Client: My target is the signal recognition particle 19 kDa protein from Methanomicrobiales: MAAGECIIYPCYFNAAYSRAEGRRVPRSIGVKAPVLTDLERALKKSGIPFRAEDKHHPAHWTRREGRLVVEWKEKKELLIRKVAQRLEARK

My starting nanobody, numbered sequentially along its chain, is: QVQLVESGGGLVQTGDSLRLSCAASGRTSSIHLMGWFRQAPGKERELVAAIDWSDGDPYYADFAKGRFTISRDNAKNMLYLRMSSLKPEDTAVYYCAASVSKTFNLDASNFDYWGQGTQVTVSS

Computed backbone of the complex, before any changes:
């Protein structure tokens, strides 16, 4: 893991996916069909620095979802929770 | 190589409006973010507002929300800041800044090019 950076994918937040398919949040706080721009907006509004990359989660070999490299120094689970909360609020 | 030139500063009264302009030239196709920062005497430079150069989405510091509007003219490579309901605490040198980094980060350290600044003074 690069110092002060972690990677997040849209599938982390997809309520329709199993954990094997990459979900990292409980289905109850996941959202329908999240895309990279949803995550980008959540990070921008939260003031959290990031850059986008044209890469995909290994569980989705046929999809080009992209990923975000986030400047984050705390536990990754805290970042995931913050993004999930922001995604739900926009629902 | 990006050059930034601010204009529009001046002395105004409390409650007035003022529009700052910033002309960008050089390798402007590399710009990802532009913004306005300000620095009052004895204080650190702080973000006022920024705009994502790709989609035009604006981002504001809390003190600027509702009073200031950042905008752009992409065809002319111009950045604007309309300031209304000005207060004496808005007195500062205002700087135009641009970032060529692919990282979205509104901290001043992420901005690579800076104008020389334009003074805004708001009298009571």
């Amino acid at each position: 893991m690069a110092a002060g950076e972690c990677i997040i994918y849209p599938c982390y937040f997809n309520a329709a996916y199993s954990r094997a398919e990459g979900r990292r949040v409980p289905r109850s706080i996941g959202v329908k069909a999240p895309v990279l721009t949803d995550l980008e907006r959540a990070l921008k509004k939260s003031g959290i620095p990031f850059r986008a990359e044209d890469k995909h989660h290994p569980a989705h070999w046929t999809r080009r979802e992209g990923r975000l490299v986030v400047e984050w120094k705390e536990k990754k689970e805290l970042l995931i929770r913050k993004v999930a909360q922001r995604l739900e609020a926009r629902k | 190589q990006v050059q930034l030139v601010e204009s529009g500063g001046g002395l105004v009264q409390t409650g007035d409006s003022l529009r700052l302009s910033c002309a960008a030239s050089g390798r402007t196709s590399s710009i990802h973010l532009m913004g306005w920062f300000r620095q009052a005497p004895g204080k650190e430079r702080e973000l006022v507002a920024a705009i994502d150069w790709s989609d035009g989405d604006p981002y504001y510091a809390d003190f600027a929300k509702g009073r200031f509007t950042i905008s752009r003219d992409n065809a002319k490579n111009m950045l604007y800041l309309r300031m209304s309901s000005l207060k004496p605490e808005d007195t500062a040198v205002y700087y135009c800044a641009a970032s060529v980094s692919k990282t979205f980060n509104l901290d001043a350290s992420n901005f690579d090019y800076w104008g020389q600044g334009t003074q805004v003074t708001v009298s009571s």

Consultant: The structures and binding effects here are a model's presumably reasonable guesses, not measurements.

Client: In the first round, the binder's Asn105, in CDR3, rests against target Pro49. Is Asn105→Lys something I'd regret ordering?

Consultant: No, predicted binding improves. Lysine keeps Pro49 and forms a salt bridge with target Glu71, probably because it has the reach and positive charge that asparagine lacks. This becomes the template, the best design so far, on which changes are built and judged.

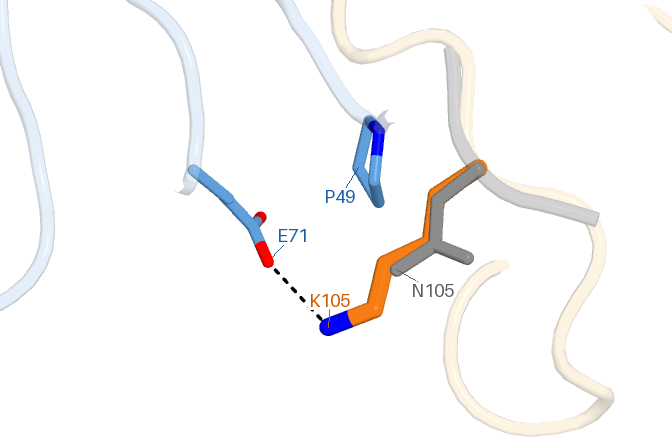
Asn105→Lys beside Pro49 and Glu71, with the old side chain gray, the new one orange and target residues blue. Throughout, dashed lines are the polar contacts of just the one model drawn; the text goes by what most predictions agree on, which may be fewer bonds.

Client: In CDR2, Asp52 forms a salt bridge with target Lys44, and Tyr59 leans on that lysine. Tell me what Asp52→Asn with Tyr59→Phe does to affinity.

Consultant: It lowers predicted affinity sharply, and no reliable pose emerges. Losing the charge or the hydroxyl could be responsible; this pair can't separate them.

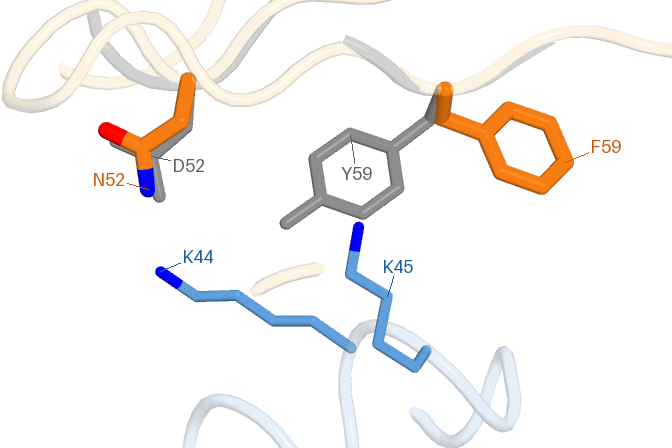
Asp52→Asn and Tyr59→Phe overlaid on the template's pose, near target Lys44 and Lys45.

Client: His32, in CDR1, has no steady target contact. What's your best estimate for His32→Asn: stronger, weaker or preserved binding?

Consultant: Preserved, by this estimate. Asparagine doesn't engage the target either, so the template keeps histidine.

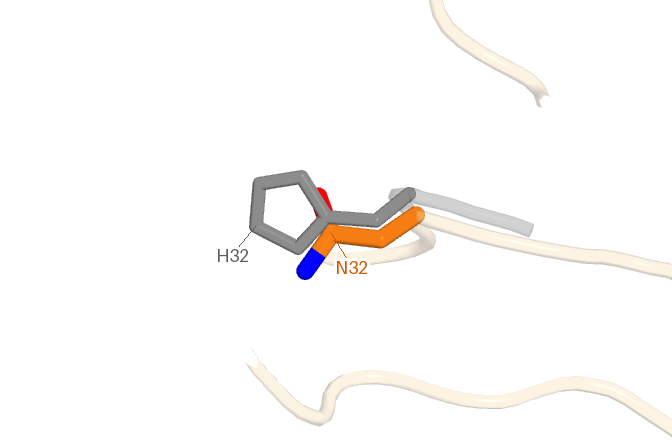
His32→Asn, with no target residue close enough to draw.

Client: Pro58 in CDR2 makes no lasting contact, while Thr103 in CDR3 grazes target Phe50, Arg51 and Glu71. Would I regret Pro58→Thr with Thr103→Phe?

Consultant: Probably; predicted binding gets much worse. Phe103 settles against those residues and Pro49, while Thr58 stays uninvolved. The added contact doesn't explain the loss, though removing proline might loosen CDR2.

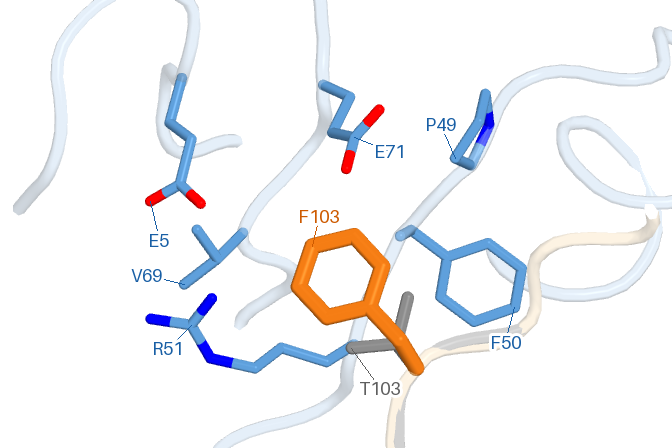
Thr103→Phe near target Pro49, Phe50, Arg51 and Glu71.

Client: Asp57 in CDR2 has no steady partner. Phe104 in CDR3 lies against target Lys44 and Phe50, with a backbone-to-backbone hydrogen bond to Phe50. What do Asp57→Leu and Phe104→Trp do to affinity?

Consultant: They raise it, in the prediction, and both enter the template. Leu57 lies along the target helix at Arg41, Lys44 and Lys45. Trp104 retains phenylalanine's contacts and adds target Gly47 and Ile48. The binder's Asp52 now also nestles against Lys44, while Tyr59 shifts from Lys44 to Gly47.

Leucine plausibly suits the greasy stems of arginine and lysine, and the larger ring covers more of the neighboring loop, but neither change can take sole credit.

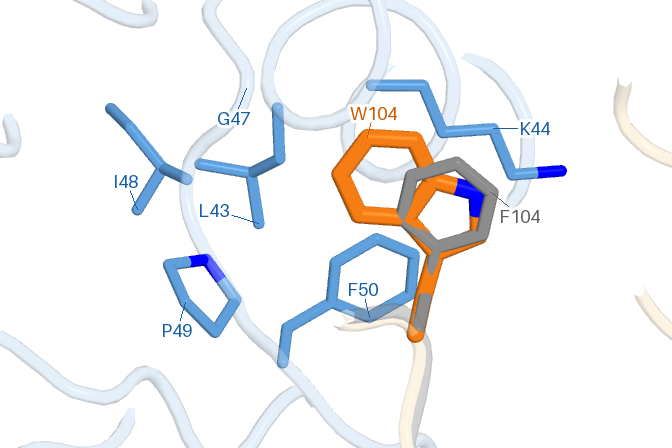
Phe104→Trp among target Lys44, Gly47, Ile48 and Phe50.

Client: So Leu57 sits on that helix and Tyr59 on target Gly47. Would you estimate that Leu57→Tyr with Tyr59→His strengthens, weakens or preserves binding?

Consultant: Weakens it greatly, by this estimate. Tyr57 keeps Arg41 and Lys44 but misses Lys45, and His59 only brushes Lys44. The binder's Trp104 also loses Gly47 and Ile48, suggesting that the fit of CDR2 affects how CDR3 sits.

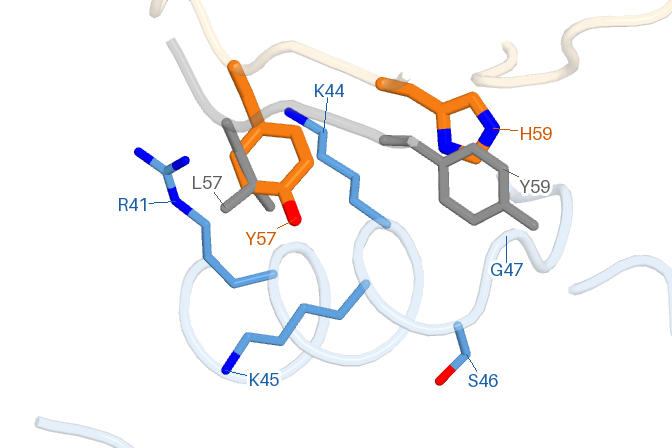
Leu57→Tyr and Tyr59→His near target Arg41, Lys44, Lys45 and Gly47.

Client: Asp55 in CDR2 forms a salt bridge with target Lys44, beside Leu57's patch on the helix. Would I regret ordering Asp55→Lys with Leu57→Arg?

Consultant: Probably; predicted binding falls steeply, with no dependable pose. Both changes bring positive charge toward the target's Arg41, Lys44 and Lys45, so repulsion is a likely cause.

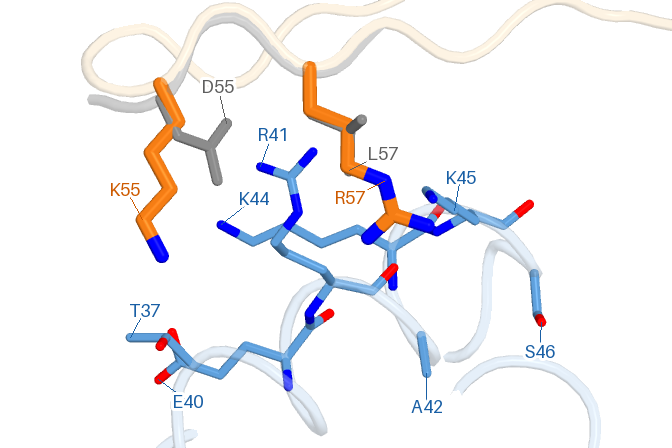
Asp55→Lys and Leu57→Arg overlaid on the template's pose, near target Arg41, Lys44 and Lys45.

Client: Thr103 just skims target Phe50, Arg51 and Glu71. Tell me what Thr103→Ile does to affinity.

Consultant: It leaves predicted affinity about the same. Isoleucine only skims Phe50 and Arg51, apparently burying too little surface to matter. Threonine stays.

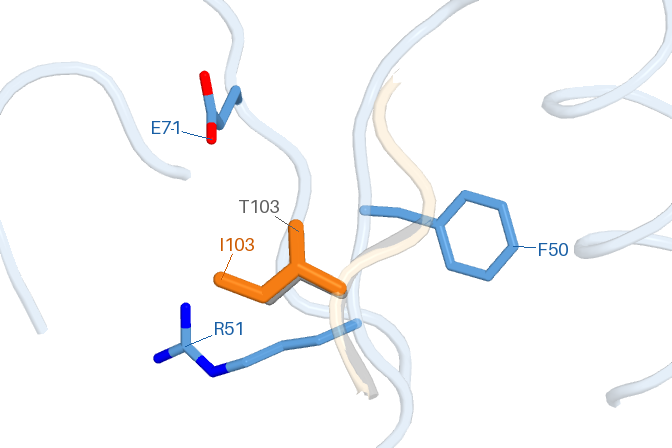
Thr103→Ile near target Phe50, Arg51 and Glu71.

Client: Trp104 covers target Lys44, Gly47, Ile48 and Phe50. Could you estimate how Trp104→Arg affects binding?

Consultant: It weakens it severely, by this estimate, and the model finds no convincing arrangement. Arginine probably can't replace a broad ring on this surface, and it brings positive charge near Lys44.

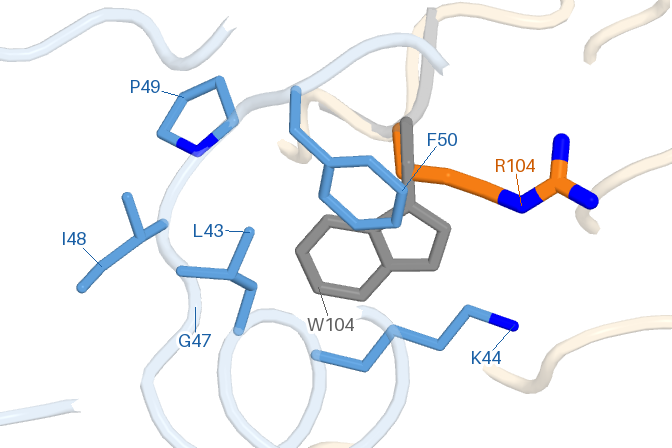
Trp104→Arg overlaid on the template's pose, among target Lys44, Gly47, Ile48 and Phe50.

Client: His32 still has no steady contact. Would I regret His32→Asn on the present template?

Consultant: Not really; predicted binding is essentially unchanged again. Asparagine likewise finds no partner, and the template stands.

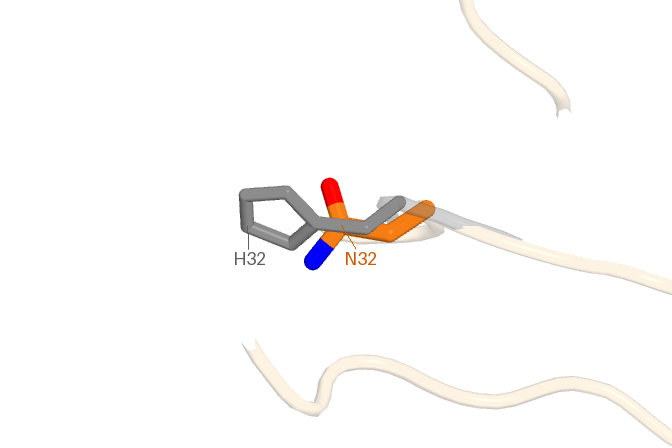
His32→Asn, with no target residue within drawing range.

Client: Asp52 both presses against target Lys44 and pairs with its charge. What does Asp52→Tyr do to affinity?

Consultant: It lowers predicted affinity a great deal. Tyrosine still touches Lys44, but the salt bridge goes, and the binder's Trp104 loses target Gly47 and Ile48. The bulky ring may push the binder out of position.

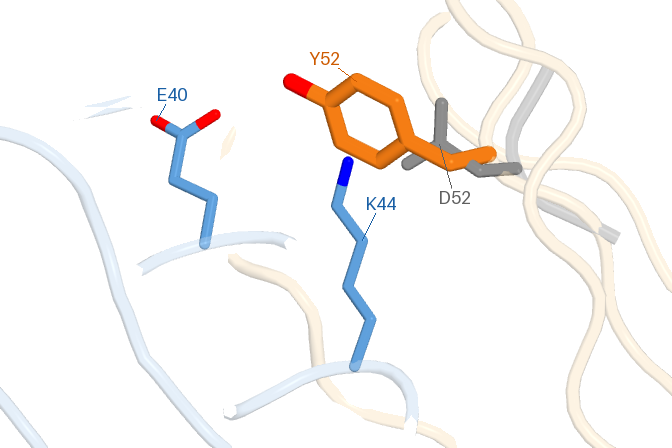
Asp52→Tyr near target Glu40 and Lys44.

Client: Asp55 pairs with target Lys44, and Lys102 in CDR3 glances off target Phe50 and Arg51. What's your estimate for Asp55→Gln with Lys102→Val?

Consultant: Much weaker binding, by this estimate. Gln55 merely grazes target Arg41, and Val102 grazes Phe50. The missing salt bridge is the natural suspect, although valine may contribute.

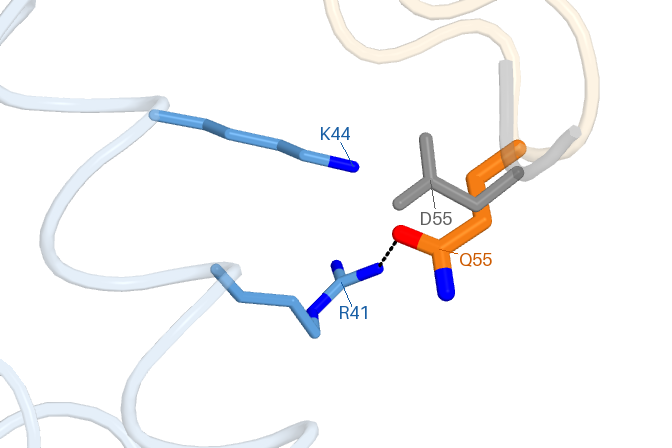
Asp55→Gln near target Arg41 and Lys44.

Client: Asp52 and Trp104 both meet target Lys44, with the tryptophan extending to Phe50. Would I regret Asp52→His with Trp104→Tyr?

Consultant: Probably; predicted binding is far worse, and no pose is trustworthy. Histidine may crowd position 52, while tyrosine offers a smaller ring with a polar tip. Either could disturb the fit around Lys44.

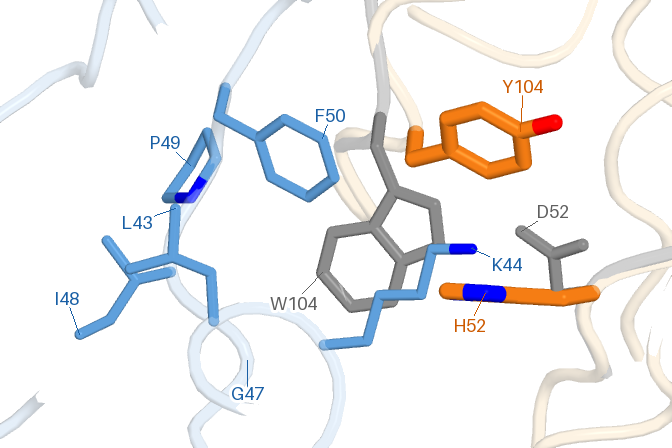
Asp52→His and Trp104→Tyr overlaid on the template's pose, near target Lys44, Gly47, Ile48 and Phe50.

Client: Leu106, in CDR3, has only a light contact with target Gly47. Tell me what Leu106→Asp does to affinity.

Consultant: It lowers predicted affinity drastically, leaving no credible pose. So light a contact doesn't explain that. Perhaps leucine supports the shape of CDR3, or a charge is poorly tolerated there.

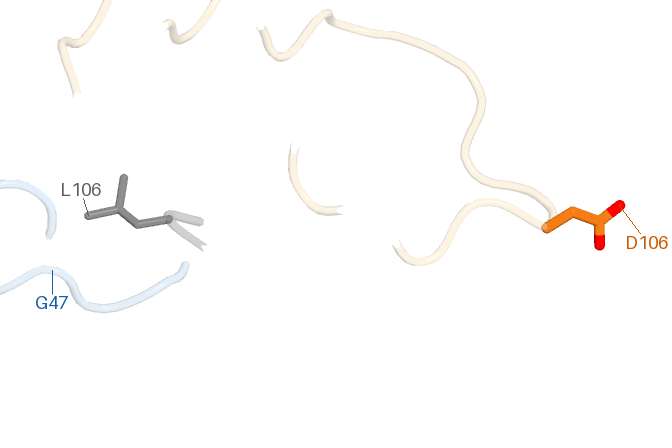
Leu106→Asp overlaid on the template's pose, near target Gly47.

Client: Back to Thr103, at the fringe of target Phe50, Arg51 and Glu71. Does Thr103→Val strengthen, weaken or preserve binding?

Consultant: Preserves it, by this estimate. Valine resembles threonine in shape and just brushes Phe50 and Arg51, so the hydroxyl seems dispensable. With no clear gain, threonine stays.

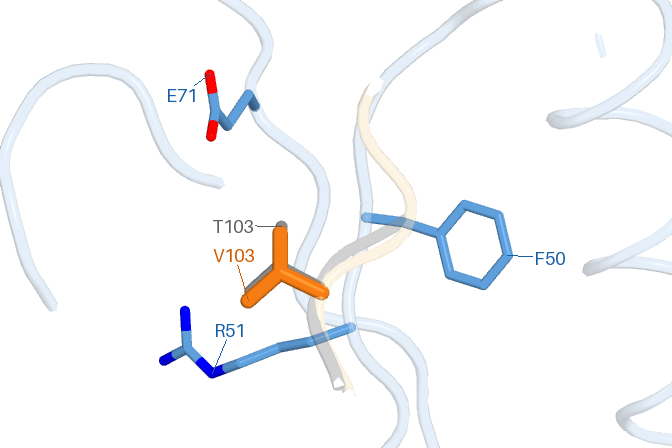
Thr103→Val near target Phe50, Arg51 and Glu71.

Client: Asp52 has its salt bridge and close contact with target Lys44, while Asp112 in CDR3 has no steady partner. Would I regret Asp52→Thr with Asp112→Ala?

Consultant: No, predicted binding improves, and the template takes both. Thr52 rests against Lys44 without a salt bridge, and Ala112 stays off the target. The contacts don't account for the gain, and neither change appears alone. Still, position 52 can evidently do without charge here, perhaps because threonine is compact and the binder's Asp55 still pairs with Lys44.

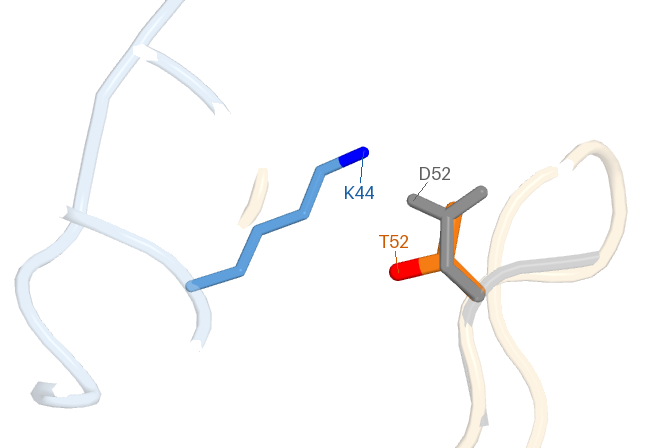
Asp52→Thr beside target Lys44.

Client: Tyr59 lies on target Gly47, and Lys105 meets target Pro49 and Glu71. What do Tyr59→Thr and Lys105→Asn do to affinity?

Consultant: They lower it substantially, in the prediction. Asn105 keeps Pro49 but loses Glu71, and Thr59 hardly reaches Lys44. The binder's Thr52 gains a hydrogen bond to Lys44, but Leu57 loses target Lys45. Undoing the first round's salt bridge probably hurts, and removing the tyrosine ring may too.

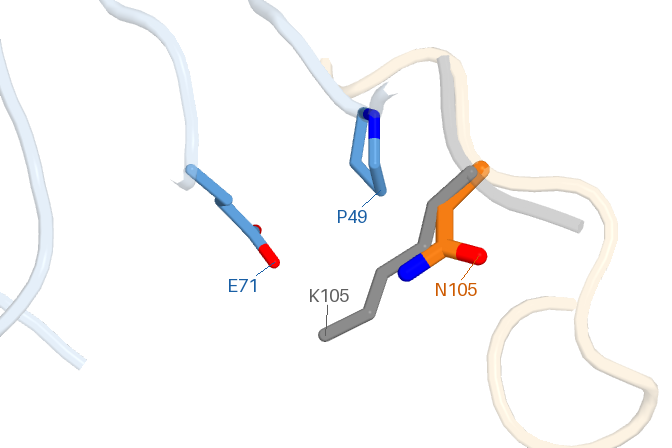
Lys105→Asn near target Pro49 and Glu71.

Client: Thr52 touches target Lys44, and Leu57 spans Arg41, Lys44 and Lys45. What's your best estimate for Thr52→Gln with Leu57→Asn?

Consultant: Binding is estimated to weaken markedly, with no settled pose. Glutamine may be too long for position 52, and polar asparagine may be a poor substitute for leucine against those side-chain stems.

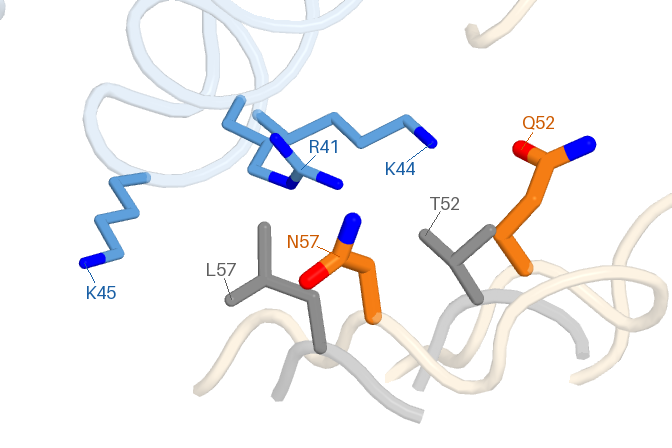
Thr52→Gln and Leu57→Asn near target Arg41, Lys44 and Lys45.

Client: Asp55 forms a salt bridge with target Lys44, and Lys105 with target Glu71. Would I regret Asp55→Tyr with Lys105→Trp?

Consultant: Probably; predicted binding gets far worse, and the model can't place the binder reliably. Both charge pairs are given up for bulky rings, which presumably can't compensate.

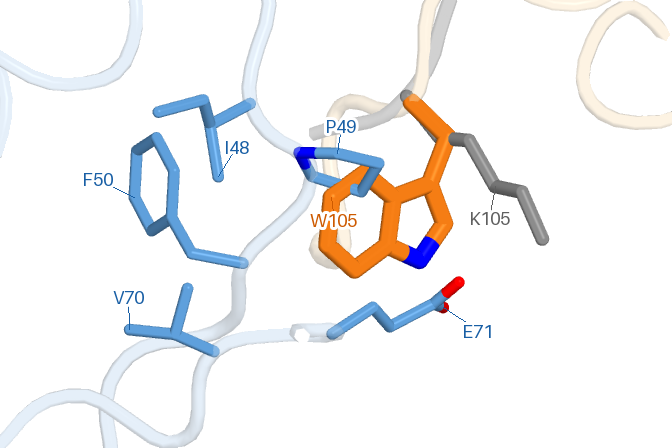
Lys105→Trp overlaid on the template's pose, near target Pro49, Phe50 and Glu71.

Client: Which design comes out best overall?

Consultant: The template carrying Asp52→Thr, Asp57→Leu, Phe104→Trp, Asn105→Lys and Asp112→Ala. It is predicted to bind far better than the start, with a confidently modelled interface.

Its sequence is: QVQLVESGGGLVQTGDSLRLSCAASGRTSSIHLMGWFRQAPGKERELVAAITWSDGLPYYADFAKGRFTISRDNAKNMLYLRMSSLKPEDTAVYYCAASVSKTWKLDASNFAYWGQGTQVTVSS

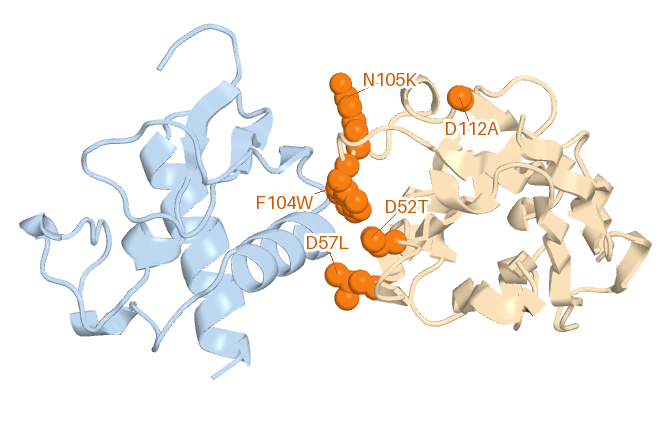
The whole final complex, with the target pale blue, the binder pale orange and side chains that differ from the start as orange spheres.

Client: What does this target want from a binder?

Consultant: The predictions favor a grip centered on target Lys44. In CDR2, that means acidic Asp55 for its charge, compact Thr52 against its side chain, nonpolar Leu57 along Arg41, Lys44 and Lys45, and aromatic Tyr59 over Gly47. In CDR3, they favor Trp104's broad ring across target Lys44, Gly47, Ile48 and Phe50, with its backbone bonded to Phe50, and positive Lys105 reaching past Pro49 to Glu71. Much of this comes from paired changes; the clearest single gain is Lys105.

Binder position 32 tolerates asparagine, and 103 tolerates valine or isoleucine, without predicted benefit. The predictions argue against bulk at 52, positive charge facing the target helix, arginine at 104, aspartate at 106, and giving up the salt bridges at 55 and 105.